# Fitting a nanobody to an IDEAL domain

A protein surface that sets carboxylates beside nonpolar side chains poses a double problem: a binder must cover the greasy parts while compensating any charge it takes away from water. The target here, an IDEAL domain-containing protein from Bacillales, presents such a site, with an acidic helix next to strands bearing valine, isoleucine and leucine.

Target sequence: MYDYVSVYSDQHYSKKIRTEVIEAFFVETLHFERTSRLKFSKMICGELVTAKGISANQNGNYAFDTLDDVKEINLIEIDIPQASTGQMEDEIEEIVYAIAKEFSWIVDLRE

Starting nanobody: DVQLVESGGGLVQPGGSLRLSCAYSGSISGIRQVDWYRQAPGKERELVAGIVTFASTGADSTNYADSVKGRFTISRDSAKNTVYLQMNSLKPEDTAVYYCNALSLRRTGGGSYWGQGTQVTVSS

Modelled complex:
Amino acid sequence: MYDYVSVYSDQHYSKKIRTEVIEAFFVETLHFERTSRLKFSKMICGELVTAKGISANQNGNYAFDTLDDVKEINLIEIDIPQASTGQMEDEIEEIVYAIAKEFSWIVDLRE
Amino acid sequence: DVQLVESGGGLVQPGGSLRLSCAYSGSISGIRQVDWYRQAPGKERELVAGIVTFASTGADSTNYADSVKGRFTISRDSAKNTVYLQMNSLKPEDTAVYYCNALSLRRTGGGSYWGQGTQVTVSS
Repeated sequence: MYDYVSVYSDQHYSKKIRTEVIEAFFVETLHFERTSRLKFSKMICGELVTAKGISANQNGNYAFDTLDDVKEINLIEIDIPQASTGQMEDEIEEIVYAIAKEFSWIVDLRE
Repeated sequence: DVQLVESGGGLVQPGGSLRLSCAYSGSISGIRQVDWYRQAPGKERELVAGIVTFASTGADSTNYADSVKGRFTISRDSAKNTVYLQMNSLKPEDTAVYYCNALSLRRTGGGSYWGQGTQVTVSS
């Protein structure tokens, strides 16, 4: 059982994409609302789905303390609502894999 | 349950080709992503190639590690519940055990599923 899906650049988190590119993709292509810098939300099948962009270190842990100044990211986490349905799961899968395709990134589950 | 069985590994000379197969059992409605990983002795397991089928269009999206781009091709035959990895222009550094991995994001029956692996050896 997993609480969120990770989409990240590579197994060593070595490639980064500029924040403005990620934010434009989420808003303009994926149709998320940007709720704050690198944080996004979208209503899907009556549930709020949230996502965040993260600058992770080489082990996938957060390189943080300056979240408002994060200029590049290599990790996106998408929270999965507990009350998910088959249709909501289909839509979340489409979003996750659209991100992975756009940036040639890897999809994985974290528990 | 989802079960994955890899086949097609073997010994091949540098510059040769192999085609790996990953056959999976059960309904694939919840399995959108199938990846090939490899692990050489003393190395960490690494992603080689992945294929995703989009529910909305039925189209496939593929991705590749930089080290194999242009040499390996991943494909999917949904009628046979099988994913293939065509490996061309093989090099000694491609020697590894190759694993297929299926990912389902579904709450029910979701998770990451692994095969037992198939050995590929590239040696002159």

Every binding verdict here is computed from the interface of a predicted structure, with nothing measured. Residues are numbered sequentially along each chain, without an antibody numbering scheme. Each candidate is made from the best design so far, the incumbent, and replaces it only if predicted to be better.

## CDR3 and CDR2 along the target helix

The first candidate carries L105D in CDR3 and is predicted to bind far more weakly. The binder's Leu105 lies between helix and strands, against target Val5, Glu93, Val96, Tyr97 and Leu109. Aspartate would bring a charge into this largely nonpolar setting, close to a glutamate. That explanation is an inference, since the mutant cannot be placed reliably on the target.

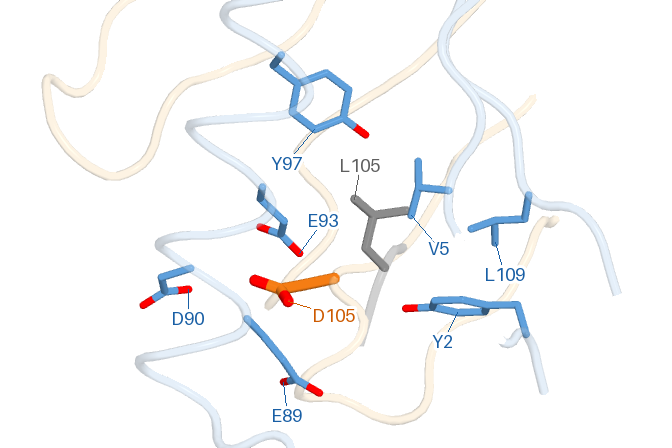
L105D is overlaid on the incumbent's pose, with the old side chain gray, the new one orange, and target residues including Val5, Glu93 and Leu109 blue. In every panel, a dashed line is a polar contact in that particular model; the text goes by what most predictions agree on, which may be fewer bonds.

The combination V52G/A55I/R107V is computed to be strongly unfavorable. In the incumbent's CDR2, Val52 rests on target Tyr97, and the Ala55 backbone hydrogen-bonds to target Glu94. In CDR3, Arg107 bonds to the target backbone at Tyr2, Ile80 and Pro81, which a valine side chain cannot do. No dependable complex emerges, and the loss cannot be divided among the mutations.

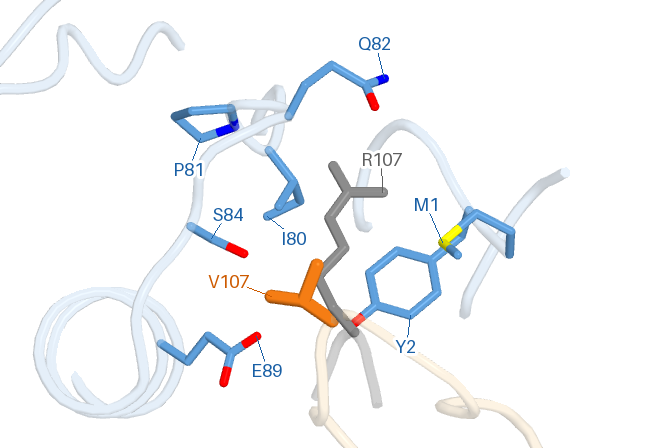
R107V is overlaid on the incumbent's pose near target Tyr2, Ile80 and Pro81.

With L105E, predicted affinity is lower. Glutamate is one methylene longer than aspartate, but it still offers a carboxylate where leucine meets target Val5, Val96 and Leu109. The binding mode is uncertain, and the cost of burying charge is again a plausible cause.

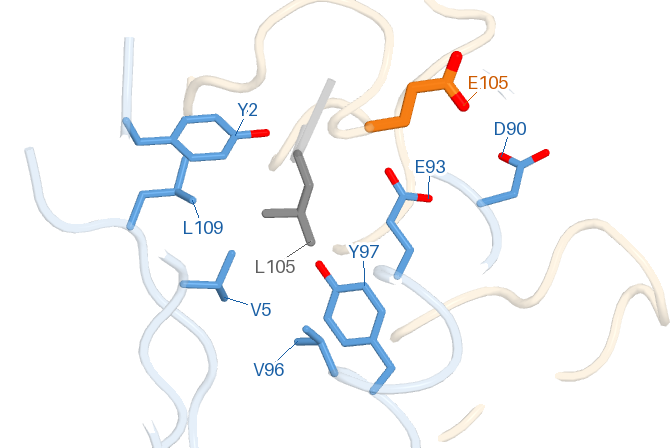
L105E is superimposed among target Val5, Glu93, Val96 and Leu109.

L105H makes the nanobody less likely to bind, by the model, and leaves its placement unresolved. Histidine is usually neutral, so negative charge cannot be the whole problem at this position. Together, the three replacements suggest that the pocket prefers an aliphatic side chain to a polar one.

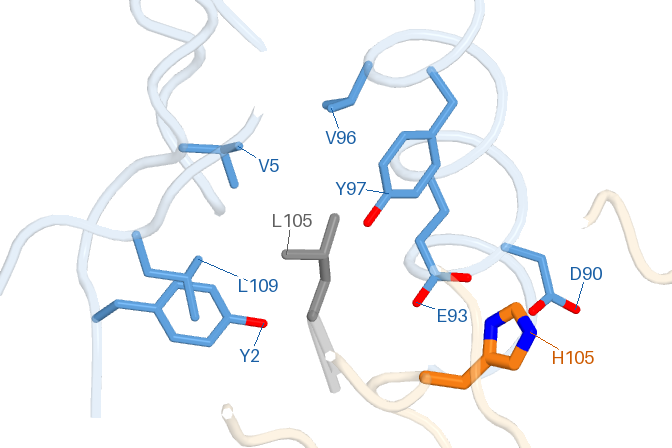
L105H is superimposed beside target Val96, Tyr97 and Leu109.

For G30S/F54L/R107S, the prediction is weaker binding. The incumbent's Gly30 only grazes target Glu93, whereas its Phe54 lies across target Glu94, Tyr97, Ala98 and Lys101. Leucine offers less surface than that ring, and serine lacks the reach of Arg107. Either might matter, but there is no trustworthy structure to consult.

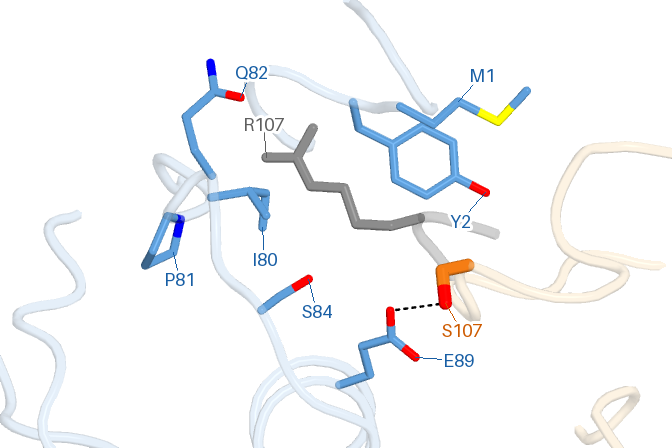
R107S is shown with target Met1, Tyr2, Pro81 and Glu89.

Q33E/V52M/S104I has a much lower predicted affinity. Binder Gln33 hydrogen-bonds to target Tyr97 and, like binder Val52, leans against it, while binder Ser104 scarcely meets target Leu109. The mutations add a negative charge near an acidic helix and enlarge two side chains. Repulsion and crowding are both possible, though the uncertain complex establishes neither.

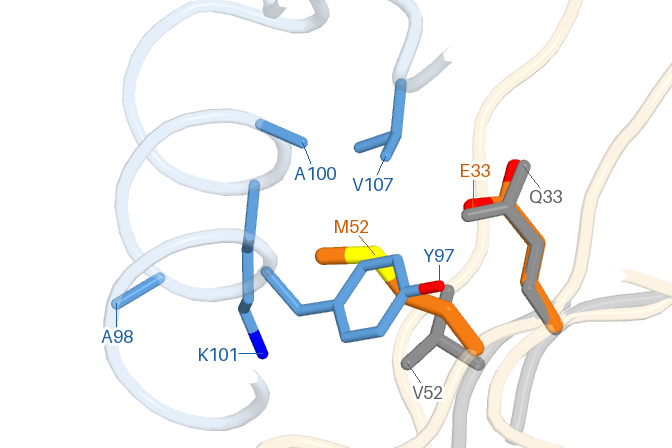
Q33E and V52M are overlaid on the incumbent's pose near target Tyr97, Ala100 and Val107.

The single mutation R106Y is computed to be highly unfavorable. Binder Arg106 forms salt bridges with target Glu89, Asp90 and Glu93 and a hydrogen bond to the backbone of target Gly86. Tyrosine has no positive charge to offer this acidic cluster, which probably explains why the model finds no convincing fit. The starting design remains the incumbent.

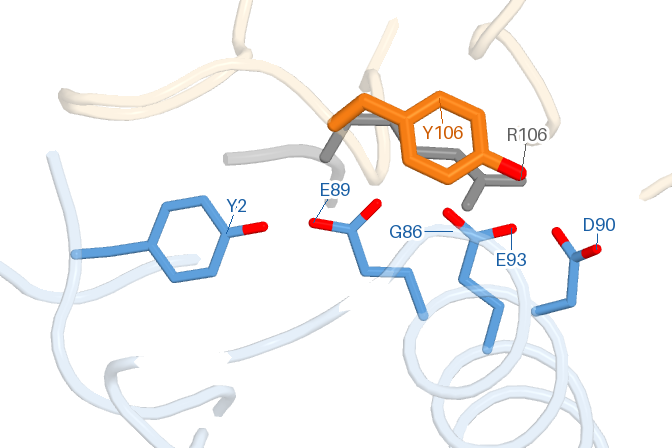
R106Y is superimposed beside target Gly86, Glu89, Asp90 and Glu93.

## CDR1 and the middle of the helix

I28T, in CDR1, is predicted to bind more tightly. Neither isoleucine nor the smaller, more polar threonine keeps a steady contact with the target, so the contacts do not explain the gain. Thr28 is carried forward.

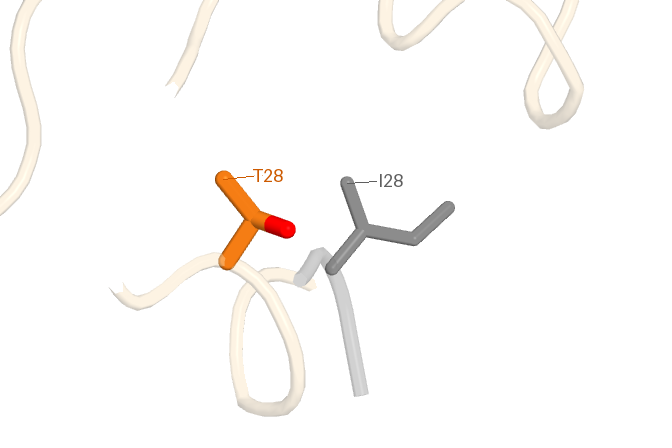
I28T is shown with no target residue close enough to be drawn.

On this new background, R32M lowers predicted affinity sharply. Binder Arg32 pairs with the carboxylates of target Asp90, Glu93 and Glu94. Methionine retains a long, flexible chain but cannot make salt bridges, a likely cost in this setting. Its own contacts cannot be assigned with confidence.

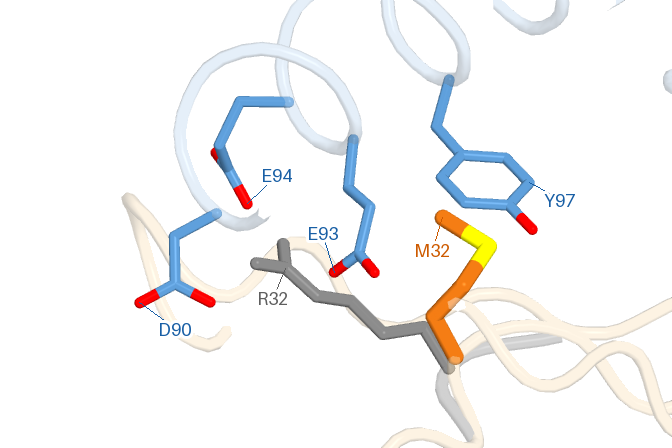
R32M is overlaid on the incumbent's pose near target Asp90, Glu93 and Glu94.

The F54G candidate is much less likely to bind, by the model. Glycine removes the ring that covers target Glu94, Tyr97, Ala98 and Lys101, and no well-defined complex results. Presumably nothing in this candidate makes up for the lost packing.

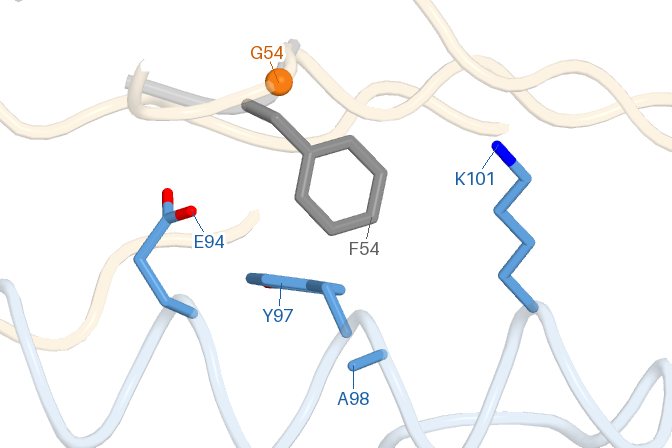
F54G is superimposed against target Glu94, Tyr97, Ala98 and Lys101.

## The flank of CDR3

G110I is computed to be favorable and becomes the incumbent. Binder Gly110 hardly reaches target Leu109, whereas isoleucine settles against both that residue and target Tyr2. Nearby, binder Arg106 gains packing against target Glu93, and binder Arg107 loses a hydrogen bond to target Ser84. The benefit plausibly comes from covering more nonpolar surface.

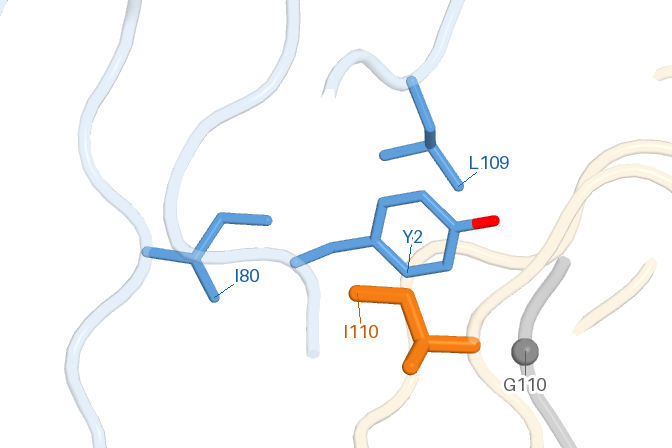
G110I is shown with target Tyr2, Ile80 and Leu109.

## CDR1 and CDR2 around target Tyr97

R32M is now made in the presence of Ile110, and predicted binding is far weaker. This time a complex can be examined. The salt bridges to target Asp90 and Glu93 disappear, methionine lies against target Val96 and Tyr97, and the nanobody shifts. Binder Phe54 trades target Lys101 for Glu93, binder Gln33 stops leaning on target Tyr97, and binder Ala55 loses its backbone bond to target Glu94. The new packing apparently does not repay these losses.

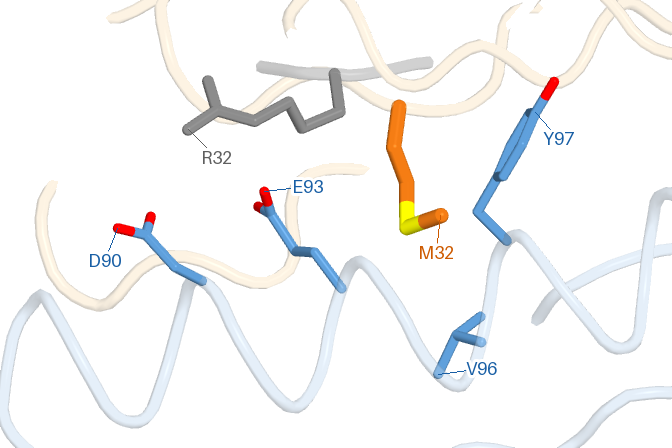
R32M is shown with target Asp90, Glu93, Val96 and Tyr97.

For G30S/R32M/F54G, predicted affinity is higher, and all three mutations are carried forward. Binder Ser30, like the glycine before it, only brushes target Glu93. Met32 gives up the arginine's salt bridges and sits against target Glu93, Val96 and Tyr97, while Gly54 retains little contact with the helix.

The nanobody again shifts. Its Gln33 moves its packing from target Tyr97 to Val107 and bonds to that residue's backbone, and the backbone of framework Leu47 bonds to target Gln11. Binder Leu105 loses contact with target Glu93, and binder Arg107 loses its bond to target Tyr2.

R32M and F54G are each computed to be very unfavorable alone, so their effects depend on context. Removing the ring may let the nanobody settle where methionine fits, but no candidate isolates the contribution of G30S, and the credit belongs to the set.

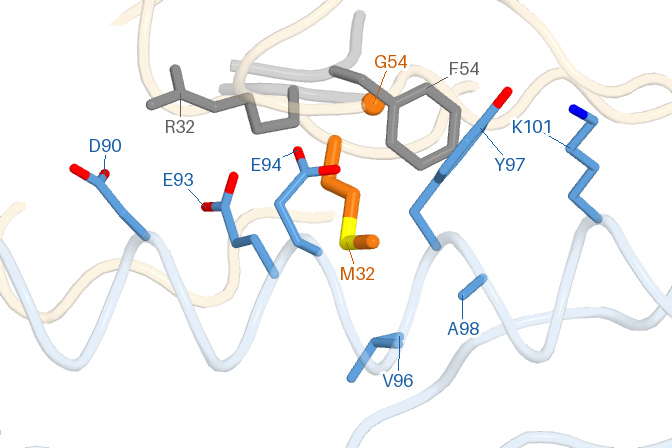
R32M and F54G are shown along target Glu93, Glu94, Val96 and Tyr97.

## Loop contacts across strand and helix

L103I/R107S/I110G is predicted to bind much more weakly. In the binder, Leu103 touches target Val107 and Leu109, but Ile103 keeps only the latter. Ser107 hydrogen-bonds to target Glu89 but forfeits the salt bridge that arginine now makes with target Asp3, and Gly110 lets go of target Leu109. Thinner coverage of the strand and the lost charge pair may both contribute.

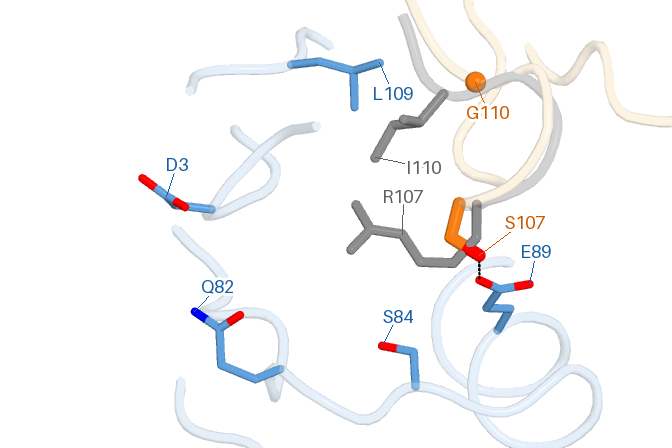
R107S and I110G are shown with target Asp3, Glu89 and Leu109.

The model rates A55S/S56F/L103F as far less likely to bind. The incumbent's Ala55 and Ser56 hold target Glu94 through backbone hydrogen bonds, aided by the serine hydroxyl. Phenylalanine at 56 removes that hydroxyl, and at 103 it may be too bulky beside target Val107 and Leu109. Without a reliable structure, these remain conjectures.

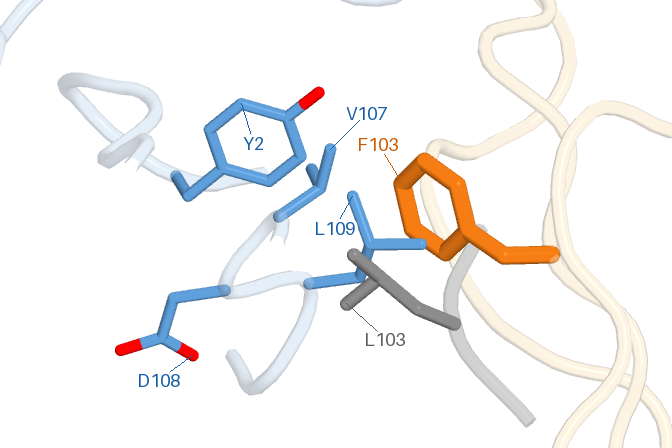
L103F is overlaid on the incumbent's pose near target Val107, Asp108 and Leu109.

V52D/A55T/R107K is computed to be strongly unfavorable, and its placement is unclear. Binder Val52 lies against target Tyr97 and Ala100, probably a poor environment for a carboxylate. Threonine adds a branch near target Glu93 and Glu94, while lysine preserves the charge of Arg107 but not its hydrogen-bonding geometry. None can be singled out.

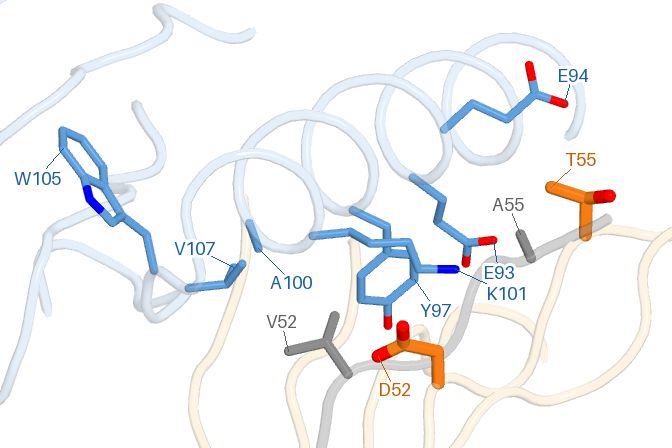
V52D and A55T are superimposed near target Glu93, Glu94, Tyr97 and Ala100.

With I110V, predicted affinity falls. Valine is only one carbon smaller, yet it fails to maintain the contact with target Leu109. Binder Arg106 also loses its packing against target Glu93, and new contacts made by binder Asn63 and Leu105 do not appear to compensate. Considered alongside glycine, valine suggests that reach matters at position 110.

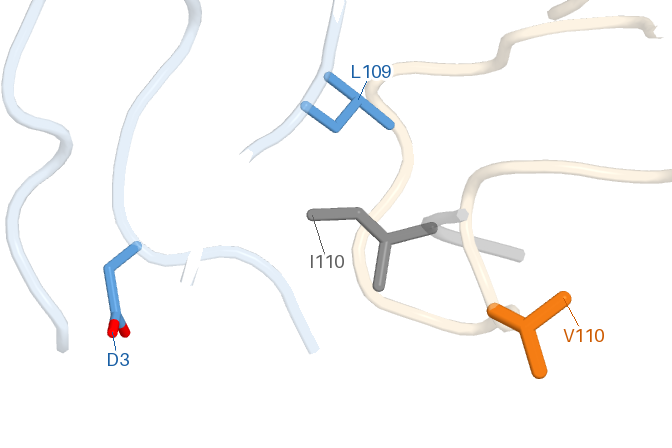
I110V is shown with target Asp3 and Leu109.

The R106H candidate is predicted to bind far more weakly. In the incumbent, arginine still bridges to target Glu89, Asp90 and Glu93. Histidine, shorter and mostly uncharged, yields no credible complex. As with tyrosine, the likely shortcoming is the absence of a positive charge that reaches the cluster.

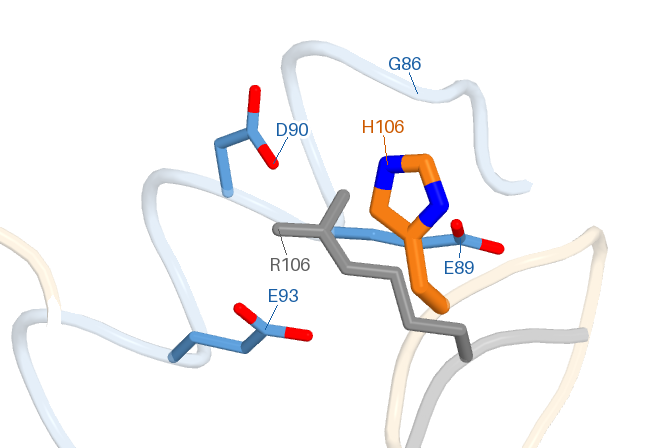
R106H is shown with target Gly86, Glu89, Asp90 and Glu93.

## The base of CDR1 and the framework

D35V is computed to be favorable and is kept. Binder Asp35 makes only glancing contact with target Ile106, and valine has no persistent target contact. The gains appear in the framework: Ser61 bonds to the backbone of target Ala100, and Asn63 bonds to the backbone of target Ser104 and rests against target Ile106. Removing a charge near this nonpolar residue may ease the approach of the framework, which would be an indirect effect.

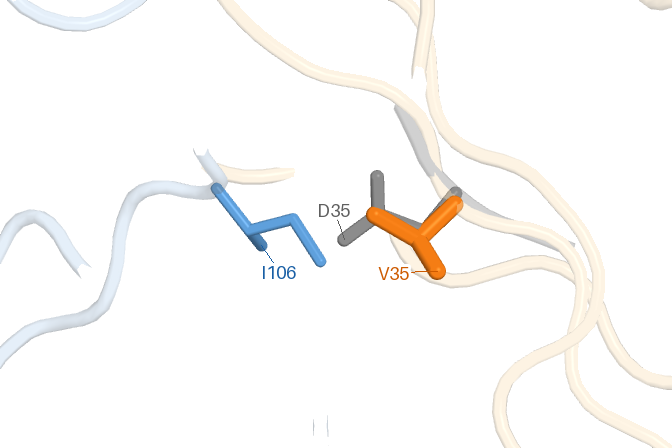
D35V is shown beside target Ile106.

## The whole interface

The best design carries I28T/G30S/R32M/D35V/F54G/G110I. It is predicted to bind far more tightly than the starting nanobody, and its interface is modelled with confidence.

Final sequence: DVQLVESGGGLVQPGGSLRLSCAYSGSTSSIMQVVWYRQAPGKERELVAGIVTGASTGADSTNYADSVKGRFTISRDSAKNTVYLQMNSLKPEDTAVYYCNALSLRRTGIGSYWGQGTQVTVSS

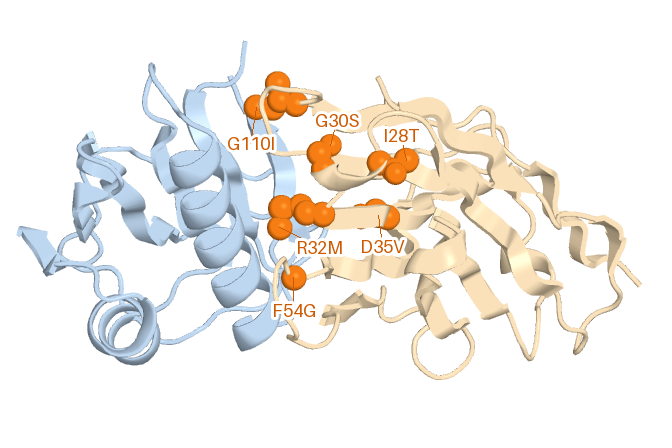
The final complex is shown with the target pale blue, the binder pale orange, and side chains that differ from the start as orange spheres.

The predictions favor a CDR3 that answers both chemistries of this site. Binder Arg106 supplies a long cationic side chain to target Glu89, Asp90 and Glu93. Binder Leu103, Leu105 and Ile110 supply aliphatic surface around target Leu109. Binder Val52 and Arg107 are also retained, although they, like Leu103, are varied only in combinations.

Elsewhere, the model favors Thr28 and Val35 in the binder, with Gln33, Ser61 and Asn63 bonding to the target backbone. It prefers Met32 when Ser30 and Gly54 accompany it. The changes it disfavors are a polar or charged residue at binder position 105, an aromatic ring in place of Arg106, a shorter side chain at 110, and the removal of either Arg32 or Phe54 on its own.